Client: The target is small ribosomal subunit protein bS6 from Desulfobacterales, and its sequence is: MRRYETMVIVESDLPSEKRDPLFERMEETISQHGGMLIARDDWGTRKLAYEIKKKSRGYYLRLDYCGNGGLVSELERFCRIDDRVLKYMTVLLEKDADMAAIKAEMAKAEAAEASSAAEDADAAEATPAQEDAEKPETAEEE
The starting binder is a minibinder of 69 residues: GLPPPSIEQNVRFAEMMGALNIESDDRELVERLARRVRREYPNIEATVYEYEEDGKTMYGLVLRPKENQ

This is the structural model for those sequences.
Amino acid sequence: MRRYETMVIVESDLPSEKRDPLFERMEETISQHGGMLIARDDWGTRKLAYEIKKKSRGYYLRLDYCGNGGLVSELERFCRIDDRVLKYMTVLLEKDADMAAIKAEMAKAEAAEASSAAEDADAAEATPAQEDAEKPETAEEE
Amino acid sequence: GLPPPSIEQNVRFAEMMGALNIESDDRELVERLARRVRREYPNIEATVYEYEEDGKTMYGLVLRPKENQ
């Protein structure tokens, strides 16, 4: 199996009710073509570094997944024919993906996410960039 | 809240796209990111700029692969 990364930029003025099903269809395409989704990262709305289809802003989605060239072709065909998709690009990250290492990485990321959620519940790290907040000693990590 | 994209992810997308824009209302955050990119990724040009949106000053960082080796 190969590991791929596809970046998708969609119209930023889509409400989440229309945007989320669009992304879910992409995830379904991955699973239905024998792939494995590693991560879906919503980067959110960003100002574009250059205009795309006369838009200055776009909603960024990163899909990290394993599959084959047939899967990539189908996913990109979906992105190409949908008018809501401003741009898409796919990169081969690993030619011979180590599935066991990737699954271990995913399990580790889930454990780290659970720890971060507990720390976010403390709200100390979610505060705005105000230096005199009621944080304990300066955290040495980001 | 979800963690922001890593510096590595931002750099990779800048290489894929030819340029990537990062925006914030926090000037110091943008300046720190630019310094880190310049230090850690010398092949990436990092340009800080400001702009107005709805009467509010915003800050941007454009990451761009350097063309010349």
């Amino acid at each position: 199996m190969r590991r791929y990364e596809t970046m998708v930029i969609v119209e930023s003025d889509l409400p989440s009710e229309k945007r989320d099903p669009l992304f879910e269809r992409m995830e379904e395409t991955i699973s239905q073509h024998g792939g494995m989704l590693i991560a879906r990262d919503d980067w959110g709305t960003r100002k574009l570094a250059y205009e795309i289809k006369k838009k200055s802003r776009g909603y960024y989605l990163r899909l990290d997944y394993c599959g084959n060239g047939g899967l990539v072709s189908e996913l990109e065909r979906f992105c190409r024919i949908d008018d809501r998709v401003l741009k898409y690009m796919t990169v081969l990250l690993e030619k011979d993906a180590d599935m066991a290492a990737i699954k271990a990485e995913m399990a580790k990321a889930e454990a780290a996410e659970a720890s971060s959620a507990a720390e976010d519940a403390d709200a100390a790290e979610a505060t705005p960039a105000q230096e005199d907040a009621e944080k304990p000693e300066t955290a040495e990590e980001e | 809240g979800l963690p922001p994209p890593s510096i590595e992810q931002n750099v990779r997308f800048a290489e894929m796209m030819g340029a990537l824009n990062i925006e914030s209302d926090d000037r110091e955050l943008v300046e720190r990111l630019a310094r880190r990119v310049r230090r850690e990724y010398p092949n990436i040009e990092a340009t800080v700029y400001e702009y107005e949106e709805d009467g509010k000053t915003m800050y941007g960082l454009v990451l761009r692969p350097k063309e010349n080796q």
What does the binding site look like, and how does the starting binder sit on it?

Consultant: The site is mostly a face of β-strands. Its greasy part is the target's Met7, Ile9, Met89 and Val91, with the aromatic rings of Trp43 and Tyr60 close by. Around that lie charged residues: Glu5 and Asp41 are acidic, while Arg46, Lys47, Arg57 and Arg62 are basic.

The binder lays its first helix over the greasy part, using Phe13, Met16 and Met17, with Pro5 and Gln9 against the target's Trp43. Its first strand runs beside the target's Arg46 and Lys47. There the binder's Asn21 and Glu23 hydrogen-bond to the backbone of Lys47, and Glu23 also forms a salt bridge with Arg57. Binder residues Arg12 and Glu53 add salt bridges to the target's Glu5 and Arg57.

All of this, structures and outcomes alike, is model prediction; none of it has been measured in an experiment.

Client: Take the first candidate, leucine in place of Ile7. Which describes it better: a stronger binder than the baseline, or a weaker one?

Consultant: Neither; it is predicted to bind about equally well, so the baseline stays as it is. Residue 7 is on the binder's first helix, but neither isoleucine nor leucine holds a steady contact with the target. The two side chains are equally greasy and equal in size, which probably explains the small effect, even though the modelled binder settles a little differently.

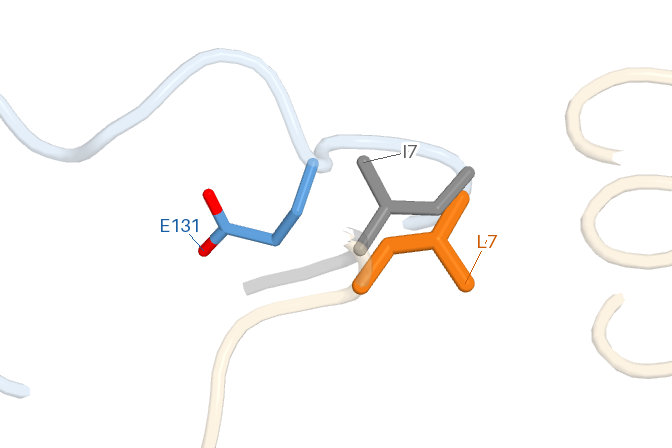
Leucine in place of Ile7, with the old side chain gray, the new one orange and the target's Glu131 blue; the old binder is laid onto the new pose. Each close-up shows one of several predicted models, with close polar atoms joined by dashes; a bond that most other predictions lack is treated as absent in the text.

Client: Next, a double edit: valine in place of Pro5 and glutamate in place of Ile22. Does predicted binding to the target drop?

Consultant: Yes, it drops, and neither edit is kept. In the baseline, Pro5 sits in the loop before the first helix and rests against the target's Trp43. Ile22, on the first strand, only grazes the target's Arg46. With both edits the model no longer gives an interface it trusts, so there are no new contacts to read. Losing proline's flat contact with the tryptophan may matter, but the edits came together and neither can be blamed alone.

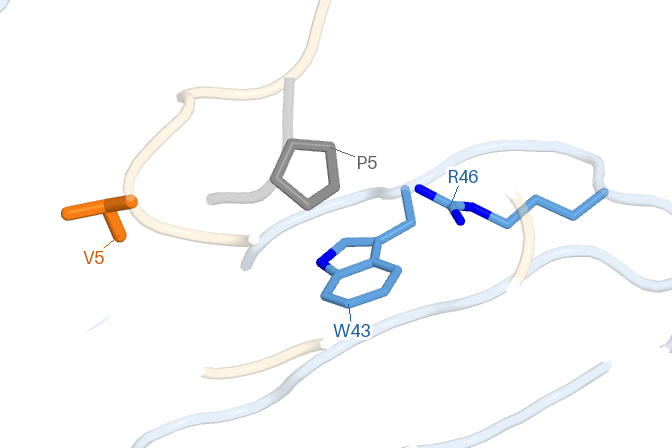
Valine in place of Pro5, laid onto the earlier design's pose, with the target's Trp43 and Arg46.

Client: Suppose the baseline acquires arginine in place of Glu23. Which way would binding move?

Consultant: Downward, by prediction, so Glu23 stays. It is one of the busiest residues on the first strand: it lies along the target's Arg46 and Lys47, hydrogen-bonds to the backbone of Lys47 and pairs its negative charge with Arg57. The arginine variant has no reliably modelled interface. The likely reason is charge: a positive side chain is being placed among three positive target residues.

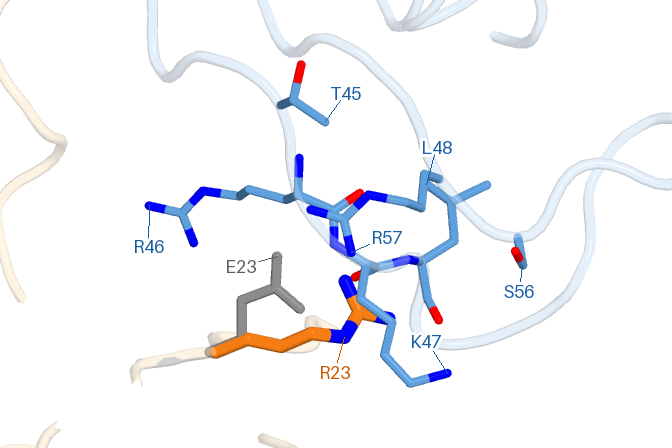
Arginine in place of Glu23, laid onto the earlier design's pose, among the target's Thr45, Arg46, Lys47, Leu48, Ser56 and Arg57.

Client: And methionine in place of Phe13: a stronger binder than the baseline, or a weaker one?

Consultant: Neither; the two are predicted to be about equal, and the baseline keeps its phenylalanine. Phe13 is on the first helix, touching the target's Glu5, Met7, Trp43 and Arg62. Methionine still reaches Met7 and Trp43, gives up Glu5 and Arg62, and meets Tyr60 instead. Both side chains are large and greasy, so this spot seems to accept either.

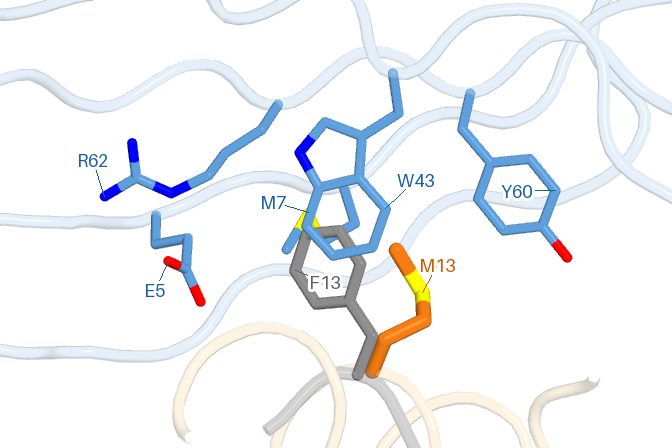
Methionine in place of Phe13, with the target's Glu5, Met7, Trp43, Tyr60 and Arg62.

Client: The next candidate has asparagine in place of Gln9. Does binding drop, climb or hold steady?

Consultant: It drops, according to the prediction, and the edit is set aside. Gln9, on the first helix, lies against the target's Trp43. The asparagine version yields no dependable interface, so its contacts can't be compared. Asparagine has the same chemical group on a shorter side chain, so a plausible reading is that it covers the tryptophan less well.

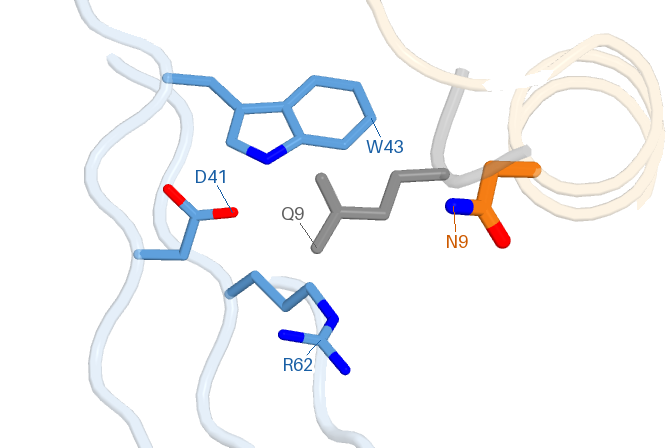
Asparagine in place of Gln9, with the target's Asp41, Trp43 and Arg62.

Client: Now a triple edit: histidine in place of Pro3, arginine in place of Pro4, and methionine in place of Phe13 again. If the baseline takes on all three, where does binding go?

Consultant: Upward, the model expects, and all three edits become part of the baseline. Pro3 and Pro4 are in the opening loop and hold no steady contact at first. His3 now lies against the target's Asp41 and Trp43, and its backbone hydrogen-bonds with the backbone of Asp42. Nearby, the binder's Leu2 reaches Asp42 and Gly44, and the backbone of Asn21 hydrogen-bonds to Arg46. Arg4 still touches nothing steadily, and Met13 keeps Met7 and Trp43.

Methionine at 13 made little difference by itself, so the gain probably depends on the loop edits. Histidine's new contacts make it the likelier contributor, but the two were not separated.

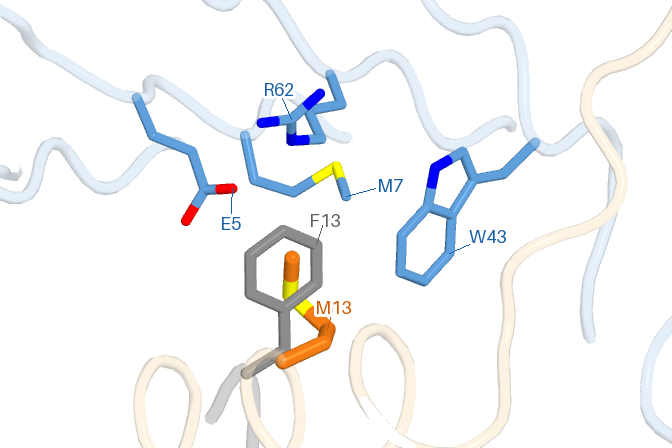
Methionine in place of Phe13, shown from the triple edit, with the target's Glu5, Met7, Trp43 and Arg62.

Client: On that new baseline, try tyrosine in place of Met17. Is it a stronger binder or a weaker one?

Consultant: A weaker one, and by a wide margin in the prediction; Met17 stays. This residue is on the first helix, over the greasy part of the site. It touches the target's Ile9, Lys87 and Met89, and its backbone hydrogen-bonds to Tyr50. With tyrosine, the model finds no interface it can stand behind. Tyrosine is bulkier and carries a polar hydroxyl, and either could make it a poor fit here.

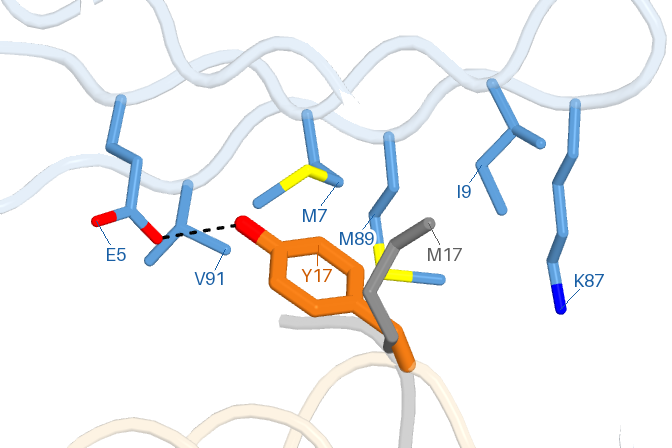
Tyrosine in place of Met17, with the target's Glu5, Met7, Ile9, Lys87, Met89 and Val91.

Client: Another triple: phenylalanine in place of Ile7, methionine in place of Gln9, and phenylalanine in place of Met17. Does predicted binding drop?

Consultant: Yes, it falls sharply, and none of the three is kept. Before the edits, Ile7 has no steady contact, Gln9 covers the target's Trp43, and Met17 touches Ile9, Lys87 and Met89. Afterwards no trustworthy interface is left. Phe17 is another bulky aromatic where tyrosine also did badly, which makes size a reasonable suspect. Still, three edits on one helix can't be untangled from this result.

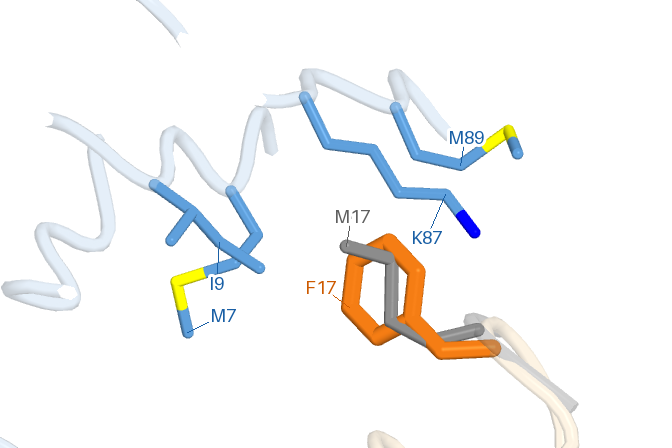
Phenylalanine in place of Met17, laid onto the earlier design's pose, with the target's Met7, Ile9, Lys87 and Met89.

Client: What if the baseline acquires phenylalanine in place of Met16 and methionine in place of Leu33? Which direction?

Consultant: Downward, most likely, so both original residues remain. Met16, on the first helix, touches the target's Met7, Met89 and Val91. Phe16 keeps the last two but loses Met7. Elsewhere, His3 comes away from Trp43, and Glu23 loses its hydrogen bond to the backbone of Lys47. Residue 33, on the second helix, has no steady contact before or after. The stiffer ring at 16 may be what disturbs the fit, though the edits were not tested apart.

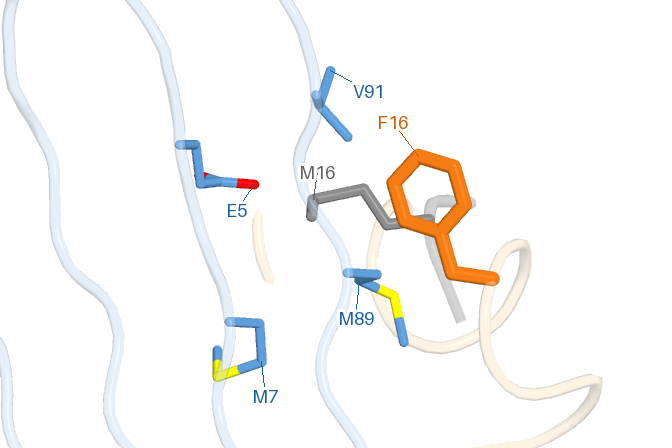
Phenylalanine in place of Met16, with the target's Glu5, Met7, Met89 and Val91.

Client: Let's return to leucine in place of Ile7, this time on the current baseline. Stronger or weaker?

Consultant: A stronger binder, the prediction says, and Leu7 joins the baseline. As before, residue 7 itself makes no steady contact. What changes is farther off: the binder's Tyr49 and Tyr51, on its second strand, now both lie against the target's Lys47. The same edit made little difference on the starting design, so its value seems to depend on the surrounding design. The contacts don't show how residue 7 brings this about.

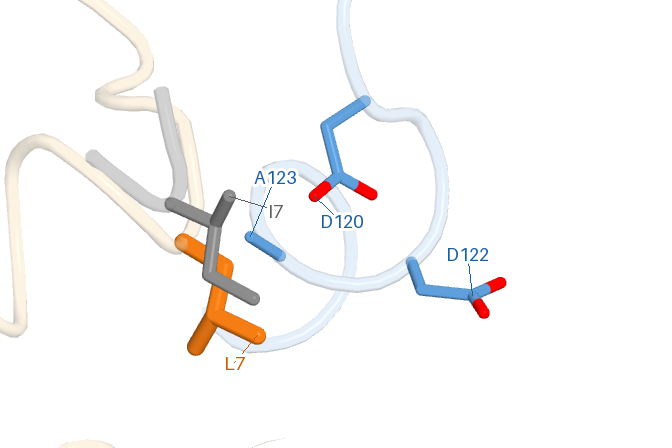
Leucine in place of Ile7 on the later baseline, with the target's Asp120, Asp122 and Ala123.

Client: Then glutamate in place of Gln9. Does binding to the target drop?

Consultant: No, it is predicted to climb, and Glu9 is carried forward. Glutamine and glutamate are nearly the same length, and residue 9 stays against the target's Trp43 either way. The edit does add a negative charge, but no new partner for it appears, so the contacts leave the gain unexplained.

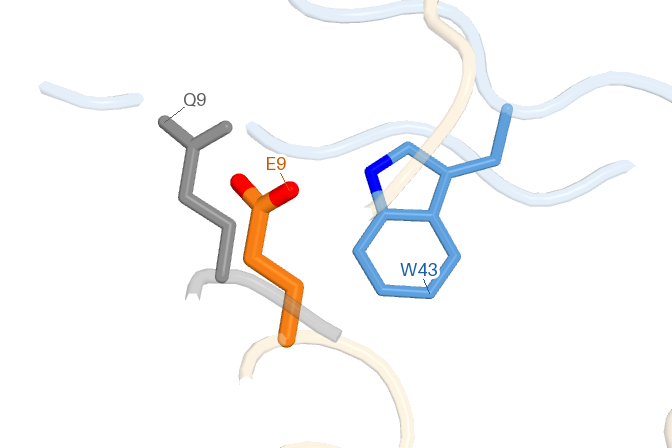
Glutamate in place of Gln9, with the target's Trp43.

Client: Consider tyrosine in place of Leu29. If the baseline takes it, where does binding move?

Consultant: Probably nowhere; the prediction is flat, and Leu29 stays for now. This residue is on the second helix and has no steady target contact. Tyrosine does find something to hold: it lies against the target's Gln130 and Glu131 and hydrogen-bonds to their backbone. Those contacts bring no predicted gain, a reminder that extra contacts alone don't guarantee a better design.

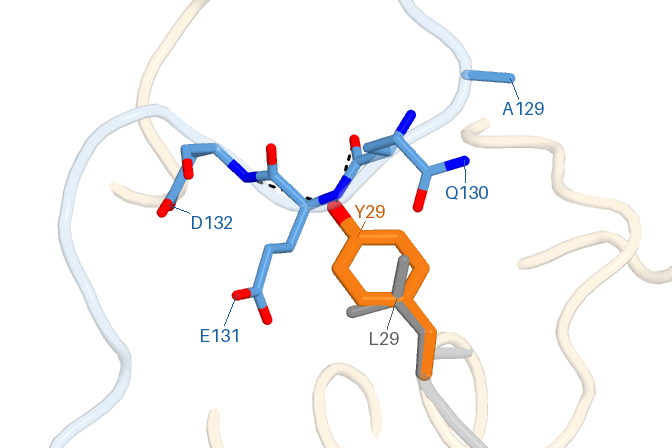
Tyrosine in place of Leu29, with the old binder laid onto the new pose and the target's Ala129, Gln130, Glu131 and Asp132.

Client: Now a pair on the first strand: glutamate in place of Asn21 and tryptophan in place of Glu23. A stronger binder, or a weaker one?

Consultant: A much weaker one, as predicted, and the pair is dropped. Asn21 had hydrogen bonds to Arg46, through its own backbone, and to the backbone of Lys47, along with contact to Ala49. Glu21 keeps only contact with Lys47. Trp23 lies over Arg46 and Lys47 but gives up both the salt bridge with Arg57 and the hydrogen bond to the backbone of Lys47.

Arginine at 23 also did worse, so the loss of an acid facing Arg57 is a sensible partial explanation. The share due to residue 21 is unknown.

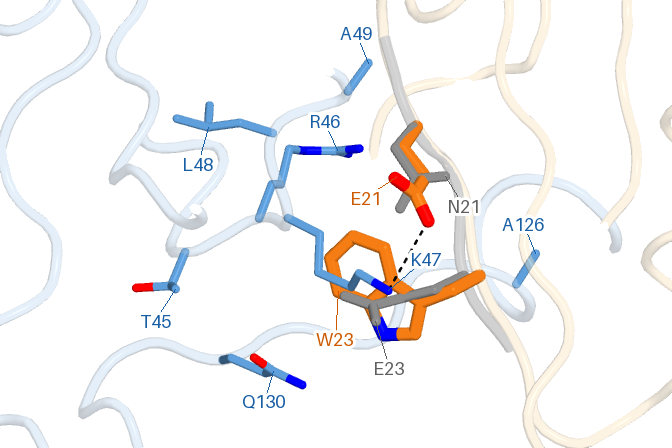
Glutamate in place of Asn21 and tryptophan in place of Glu23, with the old binder laid onto the new pose and the target's Thr45, Arg46, Lys47, Leu48, Ala49, Ala126 and Gln130.

Client: One position earlier, phenylalanine in place of Leu20. Does predicted binding drop, climb or hold?

Consultant: It drops, and Leu20 stays. Leucine touches the target's Tyr60 from the start of the first strand. Phenylalanine touches more: Trp43, Arg46 and Tyr60. But its neighbors pay for it. Asn10 loses its hydrogen bond to Arg46, and Asn21 loses its backbone hydrogen bond to Arg46 and its contact with Lys47. The larger ring probably crowds out these better-placed partners.

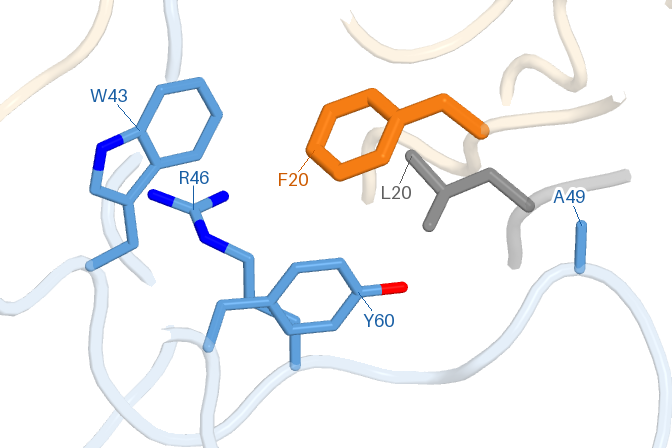
Phenylalanine in place of Leu20, with the target's Trp43, Arg46, Ala49 and Tyr60.

Client: Same position, different chemistry: asparagine in place of Leu20, together with tryptophan in place of Tyr49. Which way does binding go?

Consultant: Downward, by the model's estimate, and neither edit is adopted. Asn20 gains a hydrogen bond to the target's Arg46 but no longer covers Tyr60. Trp49, on the second strand, still lies against Lys47 as tyrosine did. Swapping a greasy contact for a polar one at residue 20 may be the cost, but the tryptophan could also contribute.

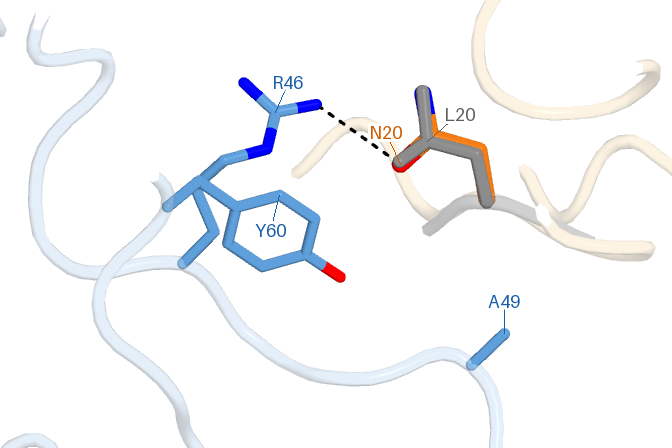
Asparagine in place of Leu20, with the old binder laid onto the new pose and the target's Arg46, Ala49 and Tyr60.

Client: Next, serine in place of His3 with tyrosine in place of Met17. Stronger than the baseline, or weaker?

Consultant: Weaker, and again far weaker in the prediction, so the baseline is unchanged. His3 was touching Asp41 and Trp43 and sharing a backbone hydrogen bond with Asp42. Met17 was touching Met7, Ile9, Lys87 and Met89, with its backbone hydrogen-bonded to Lys87. No interface is modelled with confidence after the edits. Tyrosine at 17 was just as damaging alone on an earlier baseline, so it could account for this result, which leaves the effect of serine unknown.

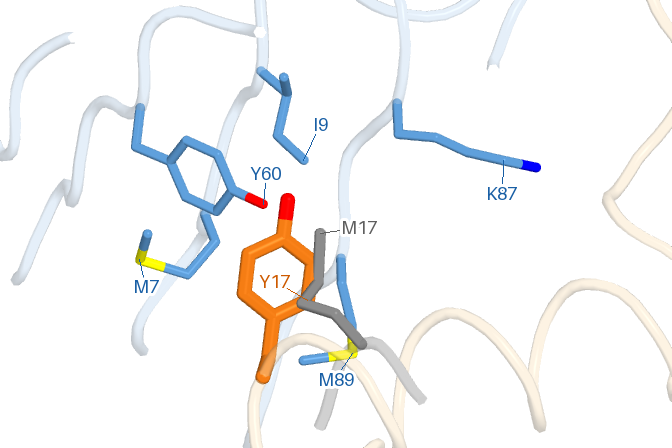
Tyrosine in place of Met17, shown from the double edit, with the target's Met7, Ile9, Tyr60, Lys87 and Met89.

Client: Stay at 17, but with leucine in place of Met17, plus tyrosine in place of Leu29. Does binding drop?

Consultant: No, it is expected to climb, and both edits enter the baseline. Leu17 keeps Met7 and the backbone hydrogen bond to Lys87. It gives up side-chain contact with Ile9, Lys87 and Met89 and gains Tyr60. Tyr29 has no steady contact this time.

Tyrosine at 29 was neutral when tested alone on this same baseline, so leucine at 17 probably brings most of the gain. It is compact and greasy, unlike the aromatic rings tried there, though the contact list alone wouldn't have foretold an improvement.

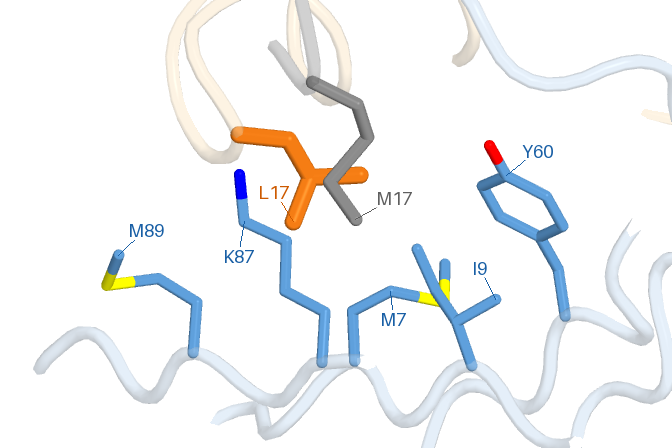
Leucine in place of Met17, with the target's Met7, Ile9, Tyr60, Lys87 and Met89.

Client: And isoleucine in place of Tyr51? If the baseline acquires it, which direction?

Consultant: Downward, most likely, so Tyr51 is retained. On the second strand, tyrosine lies against the target's Lys47, while isoleucine makes only slight contact with it. Asn21 also loses Ala49, and Glu9 ends up near Asp41, where two negative charges repel. The smaller side chain, without an aromatic ring, probably covers the lysine less well.

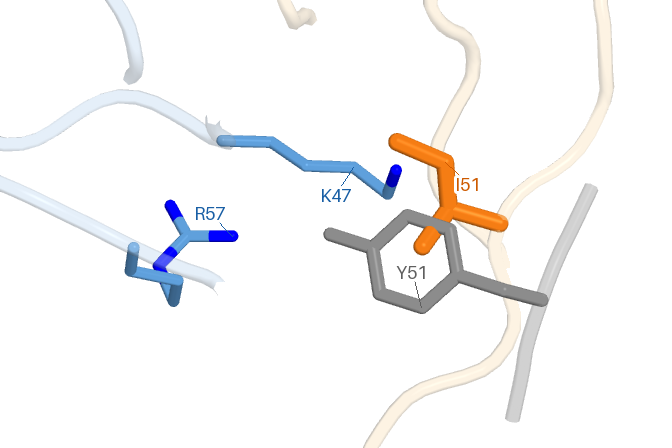
Isoleucine in place of Tyr51, with the target's Lys47 and Arg57.

Client: So which design comes out on top, and how does it compare with the start?

Consultant: The baseline as it now stands, with His3, Arg4, Leu7, Glu9, Met13, Leu17 and Tyr29. It is predicted to bind far better than the starting design, and its modelled interface is a confident one.
The best design's sequence is: GLHRPSLEENVRMAEMLGALNIESDDREYVERLARRVRREYPNIEATVYEYEEDGKTMYGLVLRPKENQ

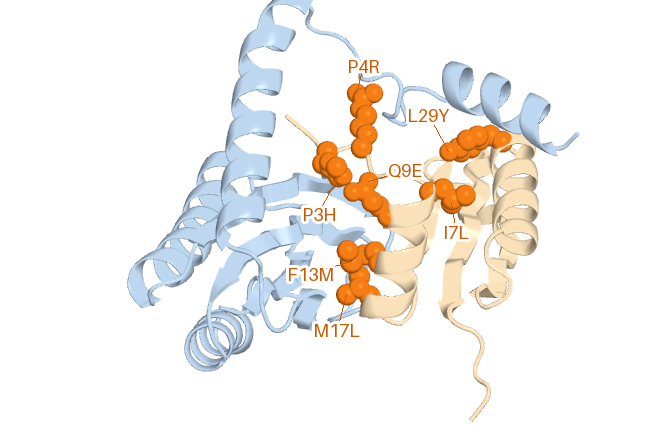
The whole final complex, with the target pale blue, the binder pale orange and the side chains that differ from the start as orange spheres.

Client: What, then, does this target want from a binder?

Consultant: The predictions favor a greasy first helix with a polar, acidic strand beside it.

On the helix, residue 17 does best as leucine, with methionine workable; tyrosine there is strongly disfavored, and phenylalanine looks poor in its one combined test. Residue 16 seems to suit methionine, though phenylalanine was only tried alongside another edit. Residue 13 accepts phenylalanine or methionine.

Around the target's Trp43, residue 9 should be long enough to cover the ring: glutamate beats glutamine, and the shorter asparagine is worse. Histidine at 3 looks helpful, and proline at 5 looks worth keeping, but both rest on combined edits.

On the first strand, keep leucine at 20, since a larger ring did worse and a polar replacement also lost ground in a pair. Keep an acid at 23 to face Arg57 and the other basic residues nearby; arginine there is unfavorable. Asn21 is worth preserving for its hydrogen bonds, though it was never tested alone. On the second strand, tyrosine at 51 suits Lys47 better than isoleucine does. The salt bridges from Arg12 and Glu53 persist in the best design, but no edit tested them.

Above all, avoid judging an edit by how many contacts it adds. Phenylalanine at 20 and tyrosine at 29 both gained contacts without a predicted benefit, while leucine at 7 helped on one baseline and not on another.